# Substitutions in a nanobody directed at a LigB-like protein

The target is a LigB-like protein from Leptospira interrogans.

Target sequence: MPAALVSISVSPTNSTVAKGLQENFKATGIFTDNSNSDITDQVTWDSSNTDILSISNASDSHGLASTLNQGNVKVTASIGGIQGSTDFKVTQALEHHHHHH

Starting nanobody, numbered sequentially along the chain: DVQLVESGGGLVQPGGSLRLSCAASESIFRGNAMAWYRQGPGEQRELVAVILKDGGINYADSVKGRFTISRDNAKNMVYLLMSNLRPEDTAVYYCNRNGRDPWGQGTQVTVSS

Here is the predicted structure of the unmutated complex.
């Protein structure tokens, strides 16, 4: 019997990134036999607000997120009724922070 | 280009069994988790079972212990063995890559006395 997926761990956790930059999320599956494996390319990625952060489910860029507007979102990886998530924050673009803010 | 073809559905009495088959294109199947979904009359499509590329499996609680998902990686095939069928299992069943486009036409399963 193959091991069953127990939980999904999303990394990085509670991260903050300036608008216009990207983040690569990873999903790690934890199984009933206590093994771990990288399931980034098999989960479905979701953002709680795609106006703030979009995240790719394309075959060559699973988990690649683009920051679009300032704010807070929850990033979720899911498969088979199992979810893992993390909070994520997008801050002001670096190019608009010419050190006189 | 034919990408997903479900088959094996039919009319069955409560307590009966059916085996569903799914032929997937290599581009959809290779390296991906594959799943069965179902959509009952007037309902949203719901996940039934998923199988990871290396064999890890999960089932919806409503079918656990009654349904068995499997895959044949050499033939790009996914199967769903359904046992002890109940009227609430009546639905169109779809094979799919973890909820993502494209979708096939599905195969109808009807459980009725």
């Amino acid at each position: 019997m193959p091991a069953a997926l127990v939980s999904i761990s999303v990394s990085p956790t509670n991260s903050t990134v300036a608008k216009g930059l990207q983040e690569n999320f990873k999903a790690t599956g934890i199984f009933t036999d206590n093994s771990n494996s990288d399931i980034t390319d098999q989960v479905t990625w979701d953002s709680s607000n795609t106006d703030i952060l979009s995240i790719s489910n394309a075959s060559d860029s699973h988990g690649l997120a683009s920051t679009l507007n300032q704010g807070n979102v929850k990033v979720t990886a899911s498969i088979g009724g199992i979810q893992g998530s993390t909070d994520f924050k997008v801050t002001q673009a670096l190019e608009h922070h010419h050190h006189h803010h | 280009d034919v990408q997903l073809v479900e088959s094996g559905g039919g009319l069955v009495q409560p307590g009966g069994s059916l085996r569903l088959s799914c032929a997937a294109s290599e581009s959809i199947f290779r390296g991906n988790a594959m799943a069965w979904y179902r959509q009952g009359p007037g309902e949203q499509r719901e996940l039934v079972a998923v199988i990871l590329k290396d064999g890890g499996i999960n089932y919806a609680d409503s079918v656990k212990g009654r349904f068995t998902i499997s895959r044949d990686n050499a033939k790009n095939m996914v199967y769903l063995l359904m046992s002890n069928l109940r009227p609430e299992d009546t639905a169109v069943y779809y094979c799919n890559r973890n909820g993502r486009d494209p979708w096939g036409q599905g195969t109808q399963v009807t459980v009725s006395s």

All structures and effects on binding described here are computed estimates, not measurements.

## 1. A33P

The binder is modified through A33P in CDR1, and its predicted affinity for the target holds steady. A33 packs against the target's I79. Proline keeps this contact and also reaches the target's Q42, while the binder's N58 comes to rest on the target's I82. The site appears to accommodate a compact, rigid ring, but the added packing brings no evident advantage, and the starting design remains the incumbent.

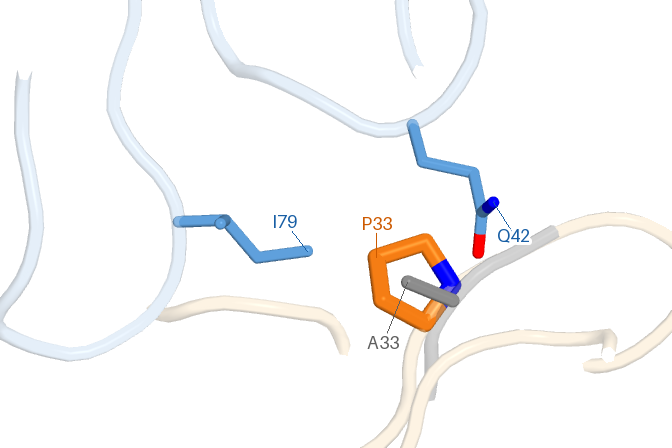
A33P beside the target's Q42 and I79, with the old side chain in gray, the new one in orange and target residues in blue. Dashes in these pictures mark polar contacts in a single prediction; a bond that most other predictions lack is treated as absent in the text.

## 2. K53H, N98V and R100N

With K53H in CDR2 and N98V and R100N in CDR3, predicted binding is weaker than for the incumbent. The binder's K53 forms a salt bridge with the target's D41, and both packs against and makes a backbone hydrogen bond to the target's Q42. N98 hydrogen-bonds to the target's Q42 and T44, and R100 to the backbone of the target's N57.

The variant has no reliable pose. Histidine is mostly uncharged, valine's side chain cannot hydrogen-bond, and asparagine lacks arginine's reach, so any of the three could be responsible. None is kept.

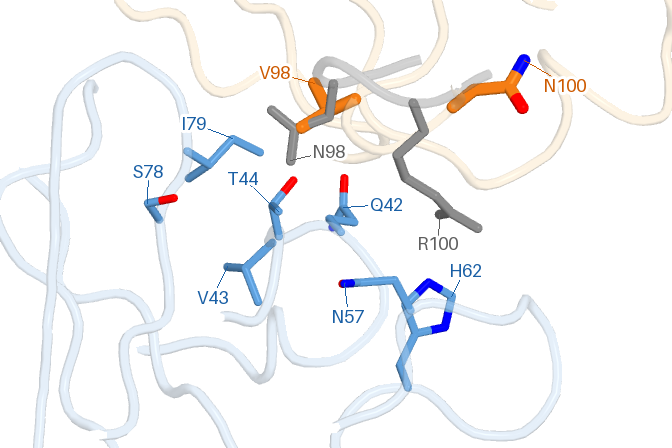
N98V and R100N near the target's Q42, T44, N57 and I79, with the variant overlaid on the earlier pose.

## 3. N98G

Here N98G, alone in CDR3, lowers predicted binding. The asparagine side chain hydrogen-bonds to the target's T44 and the backbone of its Q42, and packs on its I79; the binder's main chain also bonds to T44. Glycine removes the side chain and loosens the loop, which may explain why the variant cannot be placed with confidence. N98 stays.

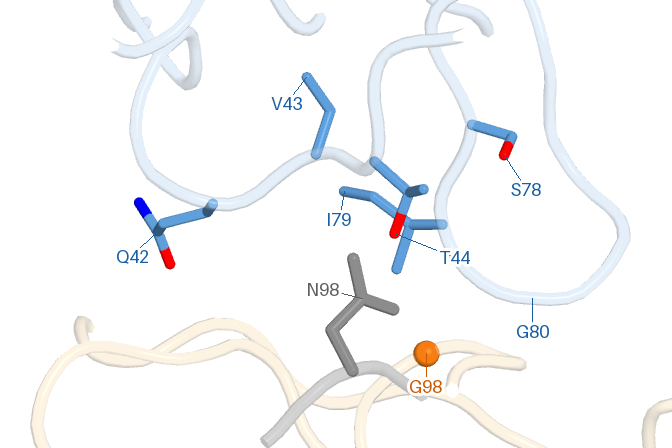
N98G with the target's Q42, T44 and I79.

## 4. R100S

When R100S is introduced into CDR3 of the incumbent, modelled binding is weakened. The arginine lies against the target's N57 and hydrogen-bonds to its backbone. No dependable pose emerges for serine, which is probably too short to do the same. The contact may help steady this particular design, and R100 is retained.

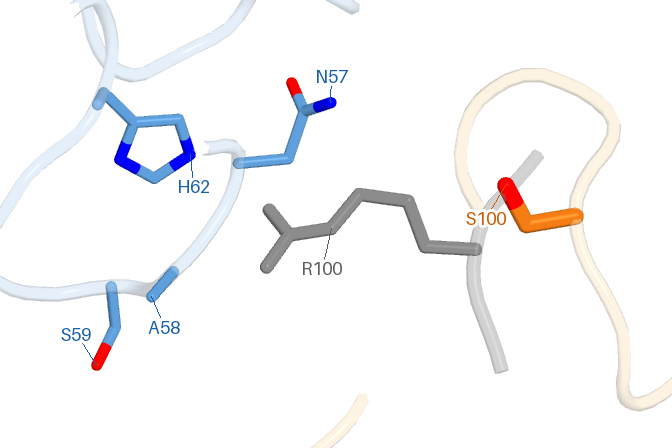
R100S beside the target's N57, A58, S59 and H62.

## 5. N98L

Following N98L in CDR3, the complex shows impaired predicted binding. Leucine is close to asparagine in size and could in principle pack on the target's I79, but it offers no polar group to the target's Q42 or T44. The pose becomes uncertain, suggesting that filling the space is insufficient. The incumbent stands.

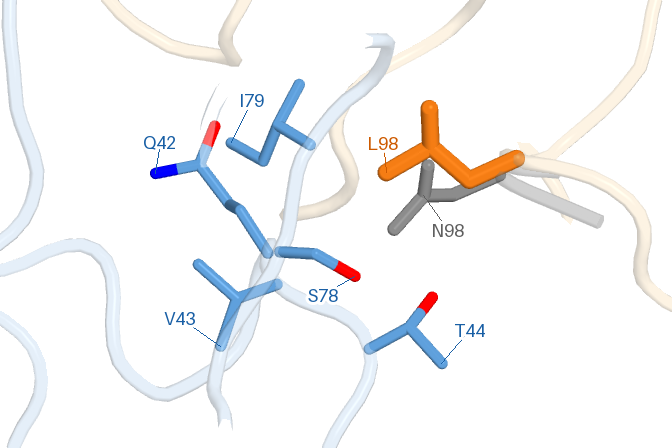
N98L with the target's Q42, T44 and I79.

## 6. A33N, G56L and N58I

The binder receives A33N in CDR1 with G56L and N58I in CDR2, and its expected affinity holds steady. The modelled pose, however, is different. N33 hydrogen-bonds to the target's Q42, where alanine packed on its I79. G56 only grazes the target's A3 and F31, whereas L56 packs on F31. N58 hydrogen-bonds to the backbone of the target's L5, whereas I58 sits against its L5, F31, I39 and I79.

These hydrophobic residues are natural partners for leucine and isoleucine. Gains and losses may cancel in the altered pose, but the individual effects cannot be separated, and the set is not carried forward.

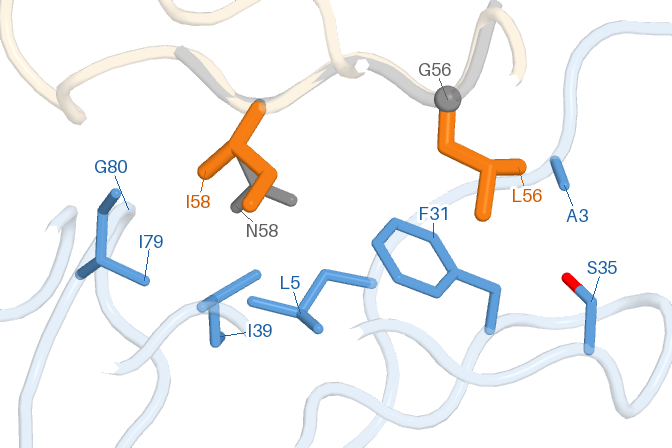
N58I and G56L near the target's L5, F31, I39 and I79, with the old binder overlaid on the new pose.

## 7. N98T

With N98T in CDR3, computed binding is weaker than for the incumbent, and the binder's placement is unresolved. Threonine is polar, but it branches close to the backbone and carries a hydroxyl instead of an amide. Asparagine's fit among the target's Q42, T44 and I79 thus seems to depend on geometry as well as polarity. The substitution is discarded.

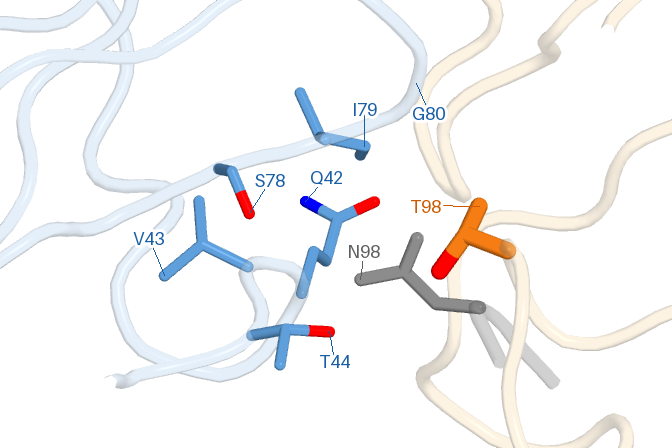
N98T among the target's Q42, T44, S78 and I79.

## 8. N32R, A33T and L52S

Here N32R and A33T in CDR1, together with L52S in CDR2, lower predicted binding. In the incumbent, N32 merely brushes the target's D41 and Q42, A33 rests on its I79, and L52 packs against its F31, Q42 and I79.

Arginine might have paired with the target's D41, but there is no trustworthy pose to show this. Replacing leucine with a small polar serine plausibly costs hydrophobic packing, although the CDR1 changes may also contribute. All three are dropped.

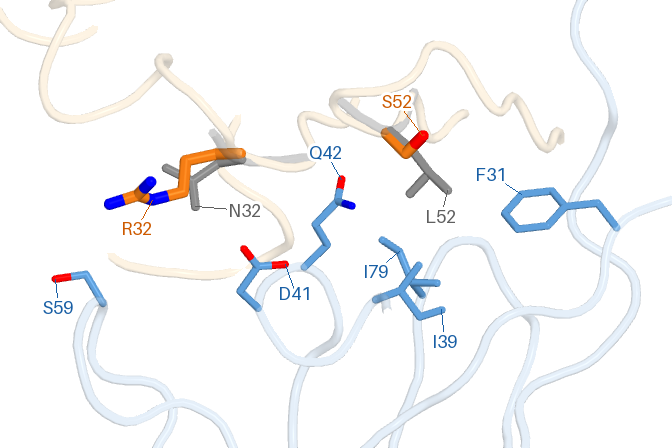
L52S and N32R near the target's F31, D41, Q42 and I79, with the variant superposed on the earlier pose.

## 9. N98F

When N98F is introduced into CDR3, predicted binding is weakened and the pose is again ill-defined. The aromatic ring cannot reproduce asparagine's hydrogen bonds to the target's Q42 and T44, and it may be too bulky beside the target's I79. As with leucine, greater hydrophobicity offers no apparent compensation. The incumbent keeps N98.

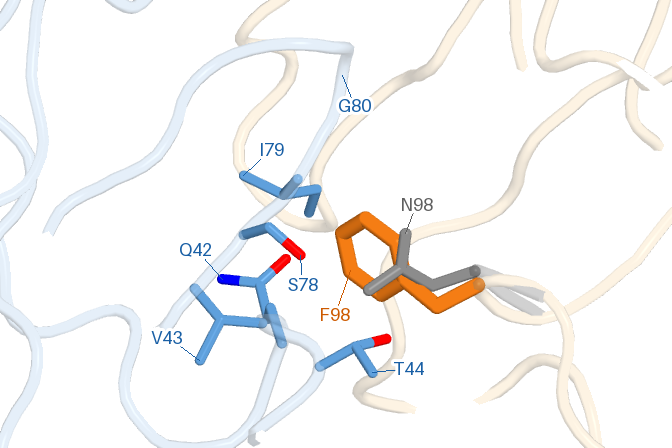
N98F near the target's Q42, T44 and I79, with the variant overlaid on the earlier pose.

## 10. L52E

Following L52E in CDR2, the complex shows impaired modelled binding and no settled pose. Leucine occupies a largely nonpolar site formed by the target's F31 and I79 alongside its Q42. Glutamate would have to give up water there without a positive partner among these residues, a likely source of the loss. L52 is kept.

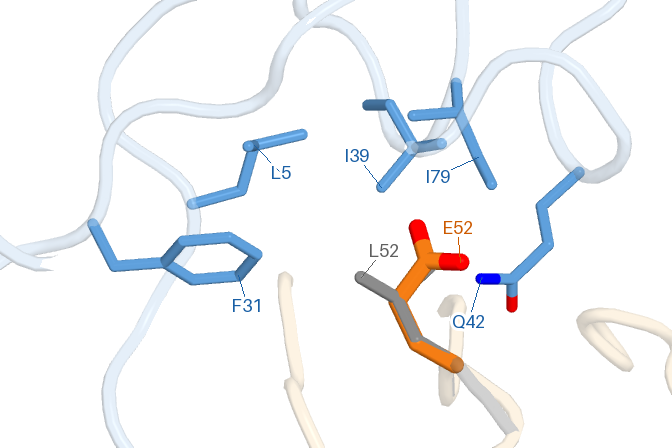
L52E near the target's F31, Q42 and I79, with the variant superposed on the earlier pose.

## 11. V50K, L52F and R100K

The binder is modified through V50K and L52F in CDR2 and R100K in CDR3, and its predicted affinity falls. V50 packs on the target's I79 and G80, L52 on its F31, Q42 and I79, and R100 on its N57.

With no credible pose for the variant, explanations are tentative. K50 would bring a charge to a nonpolar surface, F52 may crowd its site, and K100 keeps the charge but changes the hydrogen-bonding geometry. No single substitution can be blamed, and the incumbent is unchanged.

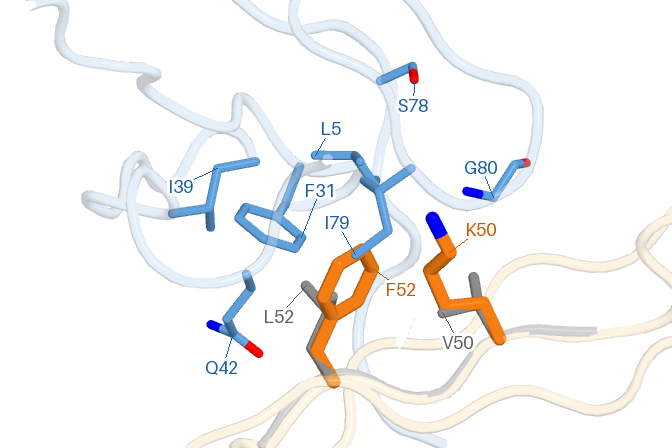
L52F and V50K near the target's F31, Q42, I79 and G80, with the variant overlaid on the earlier pose.

## 12. D54E

With D54E in CDR2, predicted binding is stronger than for the incumbent. Aspartate makes only glancing contact with the target's S37, while glutamate hydrogen-bonds to the target's Q42. The charge is the same, so the benefit probably comes from the longer side chain and the position it can adopt. This variant becomes the incumbent.

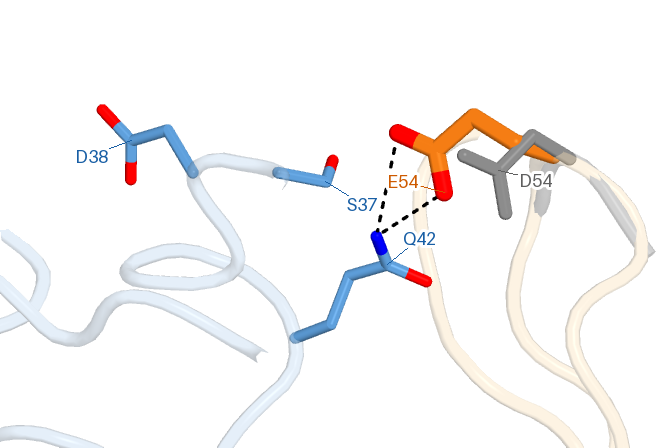
D54E with the target's S37, D38 and Q42.

## 13. L52H

Here L52H in CDR2 lowers predicted binding sharply, and no convincing pose is found. Histidine puts a flat, polar ring where leucine meets the target's F31, Q42 and I79. Together with the glutamate result, this suggests that the site prefers an aliphatic side chain and tolerates polar replacements poorly. The substitution is rejected.

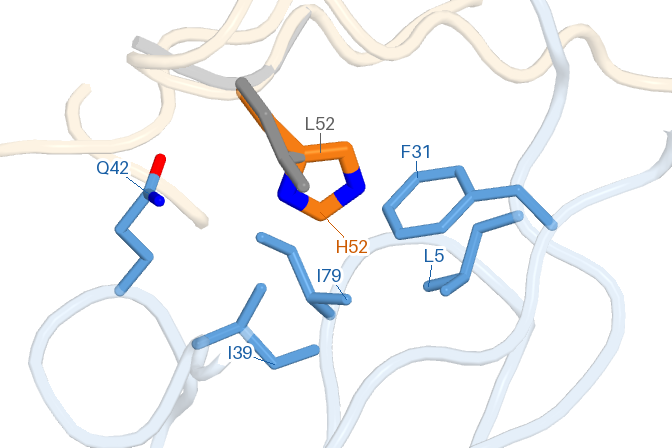
L52H near the target's F31, Q42 and I79, with the variant superposed on the earlier pose.

## 14. N98K

When N98K is introduced into CDR3 of the incumbent, computed binding is greatly weakened. In this background, N98 hydrogen-bonds to the target's T44 and the backbone of its S78 and G80, and still packs on its I79. Lysine is long and charged, and its side chain can donate hydrogen bonds but not accept them; the variant cannot be reliably positioned. Although asparagine's partners shift between models, its compact, neutral amide seems hard to replace, and it stays.

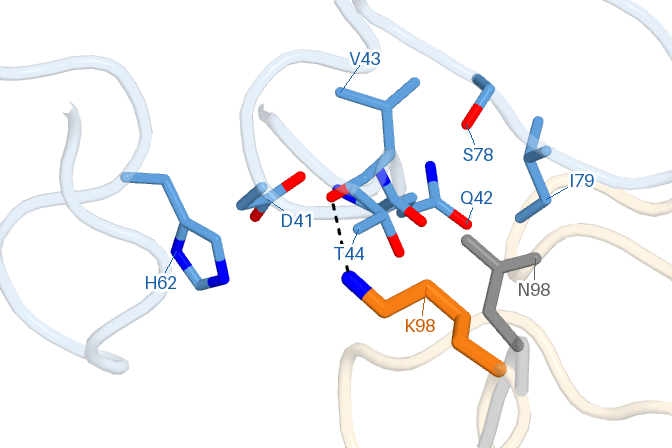
N98K with the target's Q42, T44, S78 and I79.

## 15. N58S

Following N58S in CDR2, the complex shows essentially unchanged predicted binding. The hydrogen bond from asparagine to the backbone of the target's L5 disappears, and serine only skims the target's L5 and I82. Meanwhile, the binder's I57 gains a backbone-to-backbone hydrogen bond with L5. Either this compensates or asparagine contributes little. The variant is not adopted.

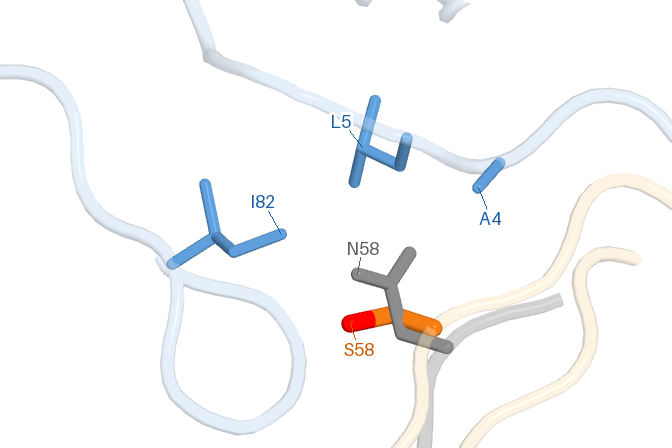
N58S beside the target's A4, L5 and I82.

## 16. N58I

The binder is modified through N58I alone, in CDR2, and its predicted affinity rises substantially. In place of a hydrogen bond to the backbone of the target's L5, isoleucine packs against the target's L5, I79, G80 and I82. The binder's I57 also packs on the target's A4 and bonds backbone-to-backbone with L5. Elsewhere, the binder's A33 and L52 lose their packing on the target's I79, and N98 loses its bond to the target's S78.

Serine allows the same I57 backbone bond without benefit, so covering the hydrophobic patch is the likelier explanation. Round 6 includes N58I without a net gain, but with different companions and a different pose. The variant, carrying E54 and I58, becomes the incumbent.

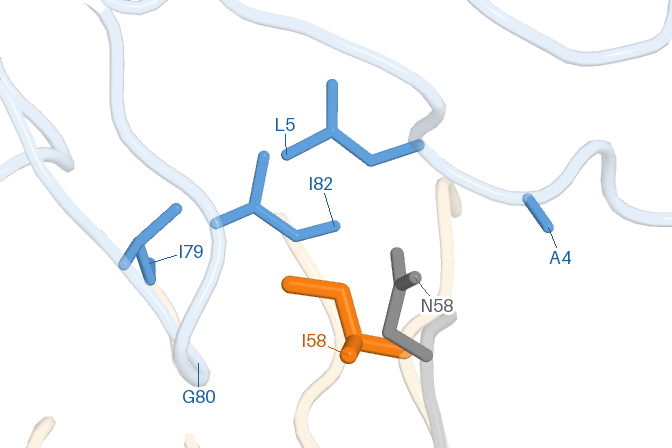
N58I with the target's L5, I79, G80 and I82.

## 17. E54M

With E54M in CDR2, expected binding is about the same as for the incumbent. The hydrogen bond to the target's Q42 is lost, and methionine has only marginal contact with the target's S37. That bond therefore seems dispensable in this background. Reach, or simply the absence of aspartate, may matter more, though the contacts do not settle the question. E54 is retained in this round.

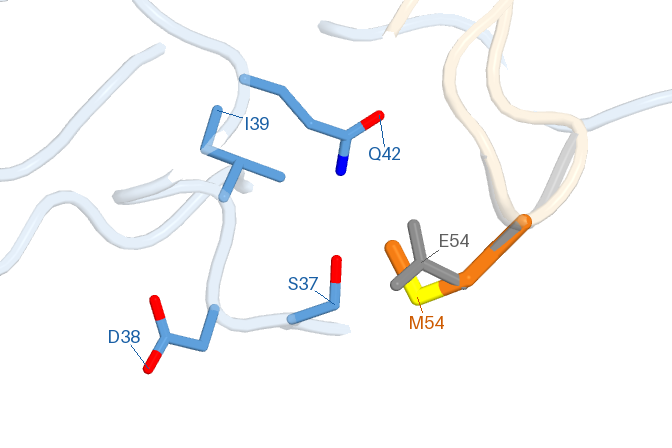
E54M near the target's S37, I39 and Q42.

## 18. A33P, E54M and R100A

Here A33P in CDR1, E54M in CDR2 and R100A in CDR3 together raise predicted binding. A33 has only slight contact with the target's Q42 and I79, whereas proline packs on both. Methionine exchanges glutamate's hydrogen bond to Q42 for packing on the target's I39. R100 by now scarcely reaches the target's N57, and alanine makes no persistent contact. In addition, the binder's G31 gains a backbone hydrogen bond to Q42, and L52 regains its packing on I79.

Closer packing may explain the gain, but no one substitution can be credited: A33P and E54M are each neutral alone, the former in an earlier background, and R100A is never tested alone. The loosened contact with the target's N57 may be why arginine can be lost here but not in round 4. All three are carried forward.

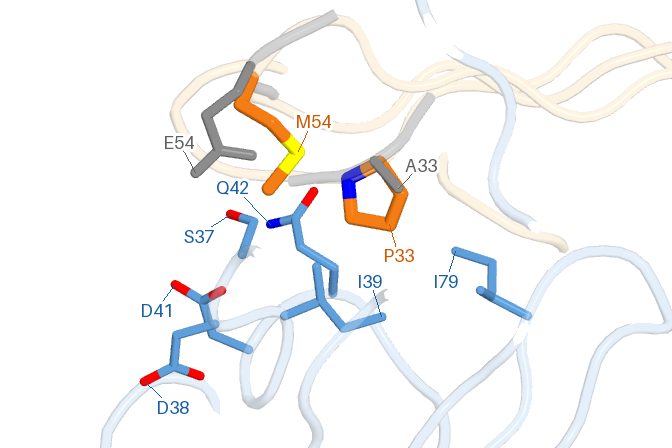
E54M and A33P with the target's I39, Q42 and I79.

## The resulting design

The design from round 18 is the best overall. It differs from the start by A33P, D54M, N58I and R100A, has a confidently modelled interface, and is predicted to bind far better.

Final sequence: DVQLVESGGGLVQPGGSLRLSCAASESIFRGNPMAWYRQGPGEQRELVAVILKMGGIIYADSVKGRFTISRDNAKNMVYLLMSNLRPEDTAVYYCNRNGADPWGQGTQVTVSS

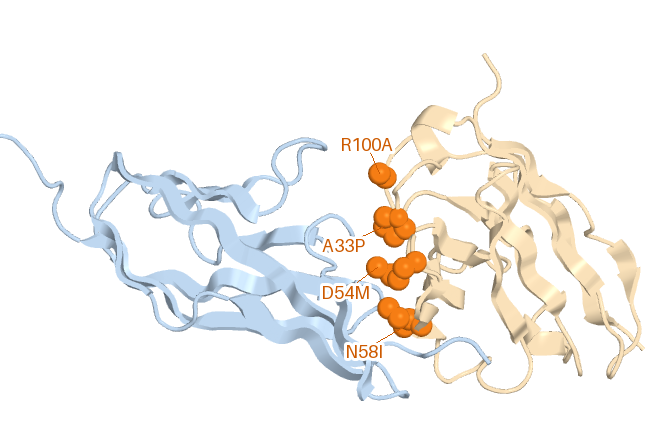
The final complex, with the target in pale blue, the binder in pale orange and side chains that differ from the start as orange spheres.

## What the target wants from a binder

The predictions favor nonpolar side chains around the target's I79. Isoleucine at binder position 58 gives the clearest gain, covering the target's L5, I79, G80 and I82. The binder's L52 spans the target's F31, Q42 and I79, supported by P33 and V50 on I79 and framework L47 on the target's G80. The binder's I57 packs on the target's P2 and A4 and pairs with the backbone of its A3 and L5.

At the polar edge, the final model keeps the binder's K53 in a salt bridge with the target's D41, with backbone bonds from K53 and G31 to the target's Q42, although lysine's contribution is never isolated. Binder position 54 appears to suit a longer side chain, glutamate or methionine. Position 98 favors asparagine over every alternative tried, even though its only listed contact in the final model is packing on the target's I79, so hydrogen bonds to the target may not be the whole reason.

The predictions argue against replacing the binder's N98 or placing polar or charged side chains at position 52. More tentatively, they disfavor the combination that puts lysine at 50 and phenylalanine at 52. The binder's R100 appears worth keeping while it engages the target's N57, but can give way to alanine in the final combination.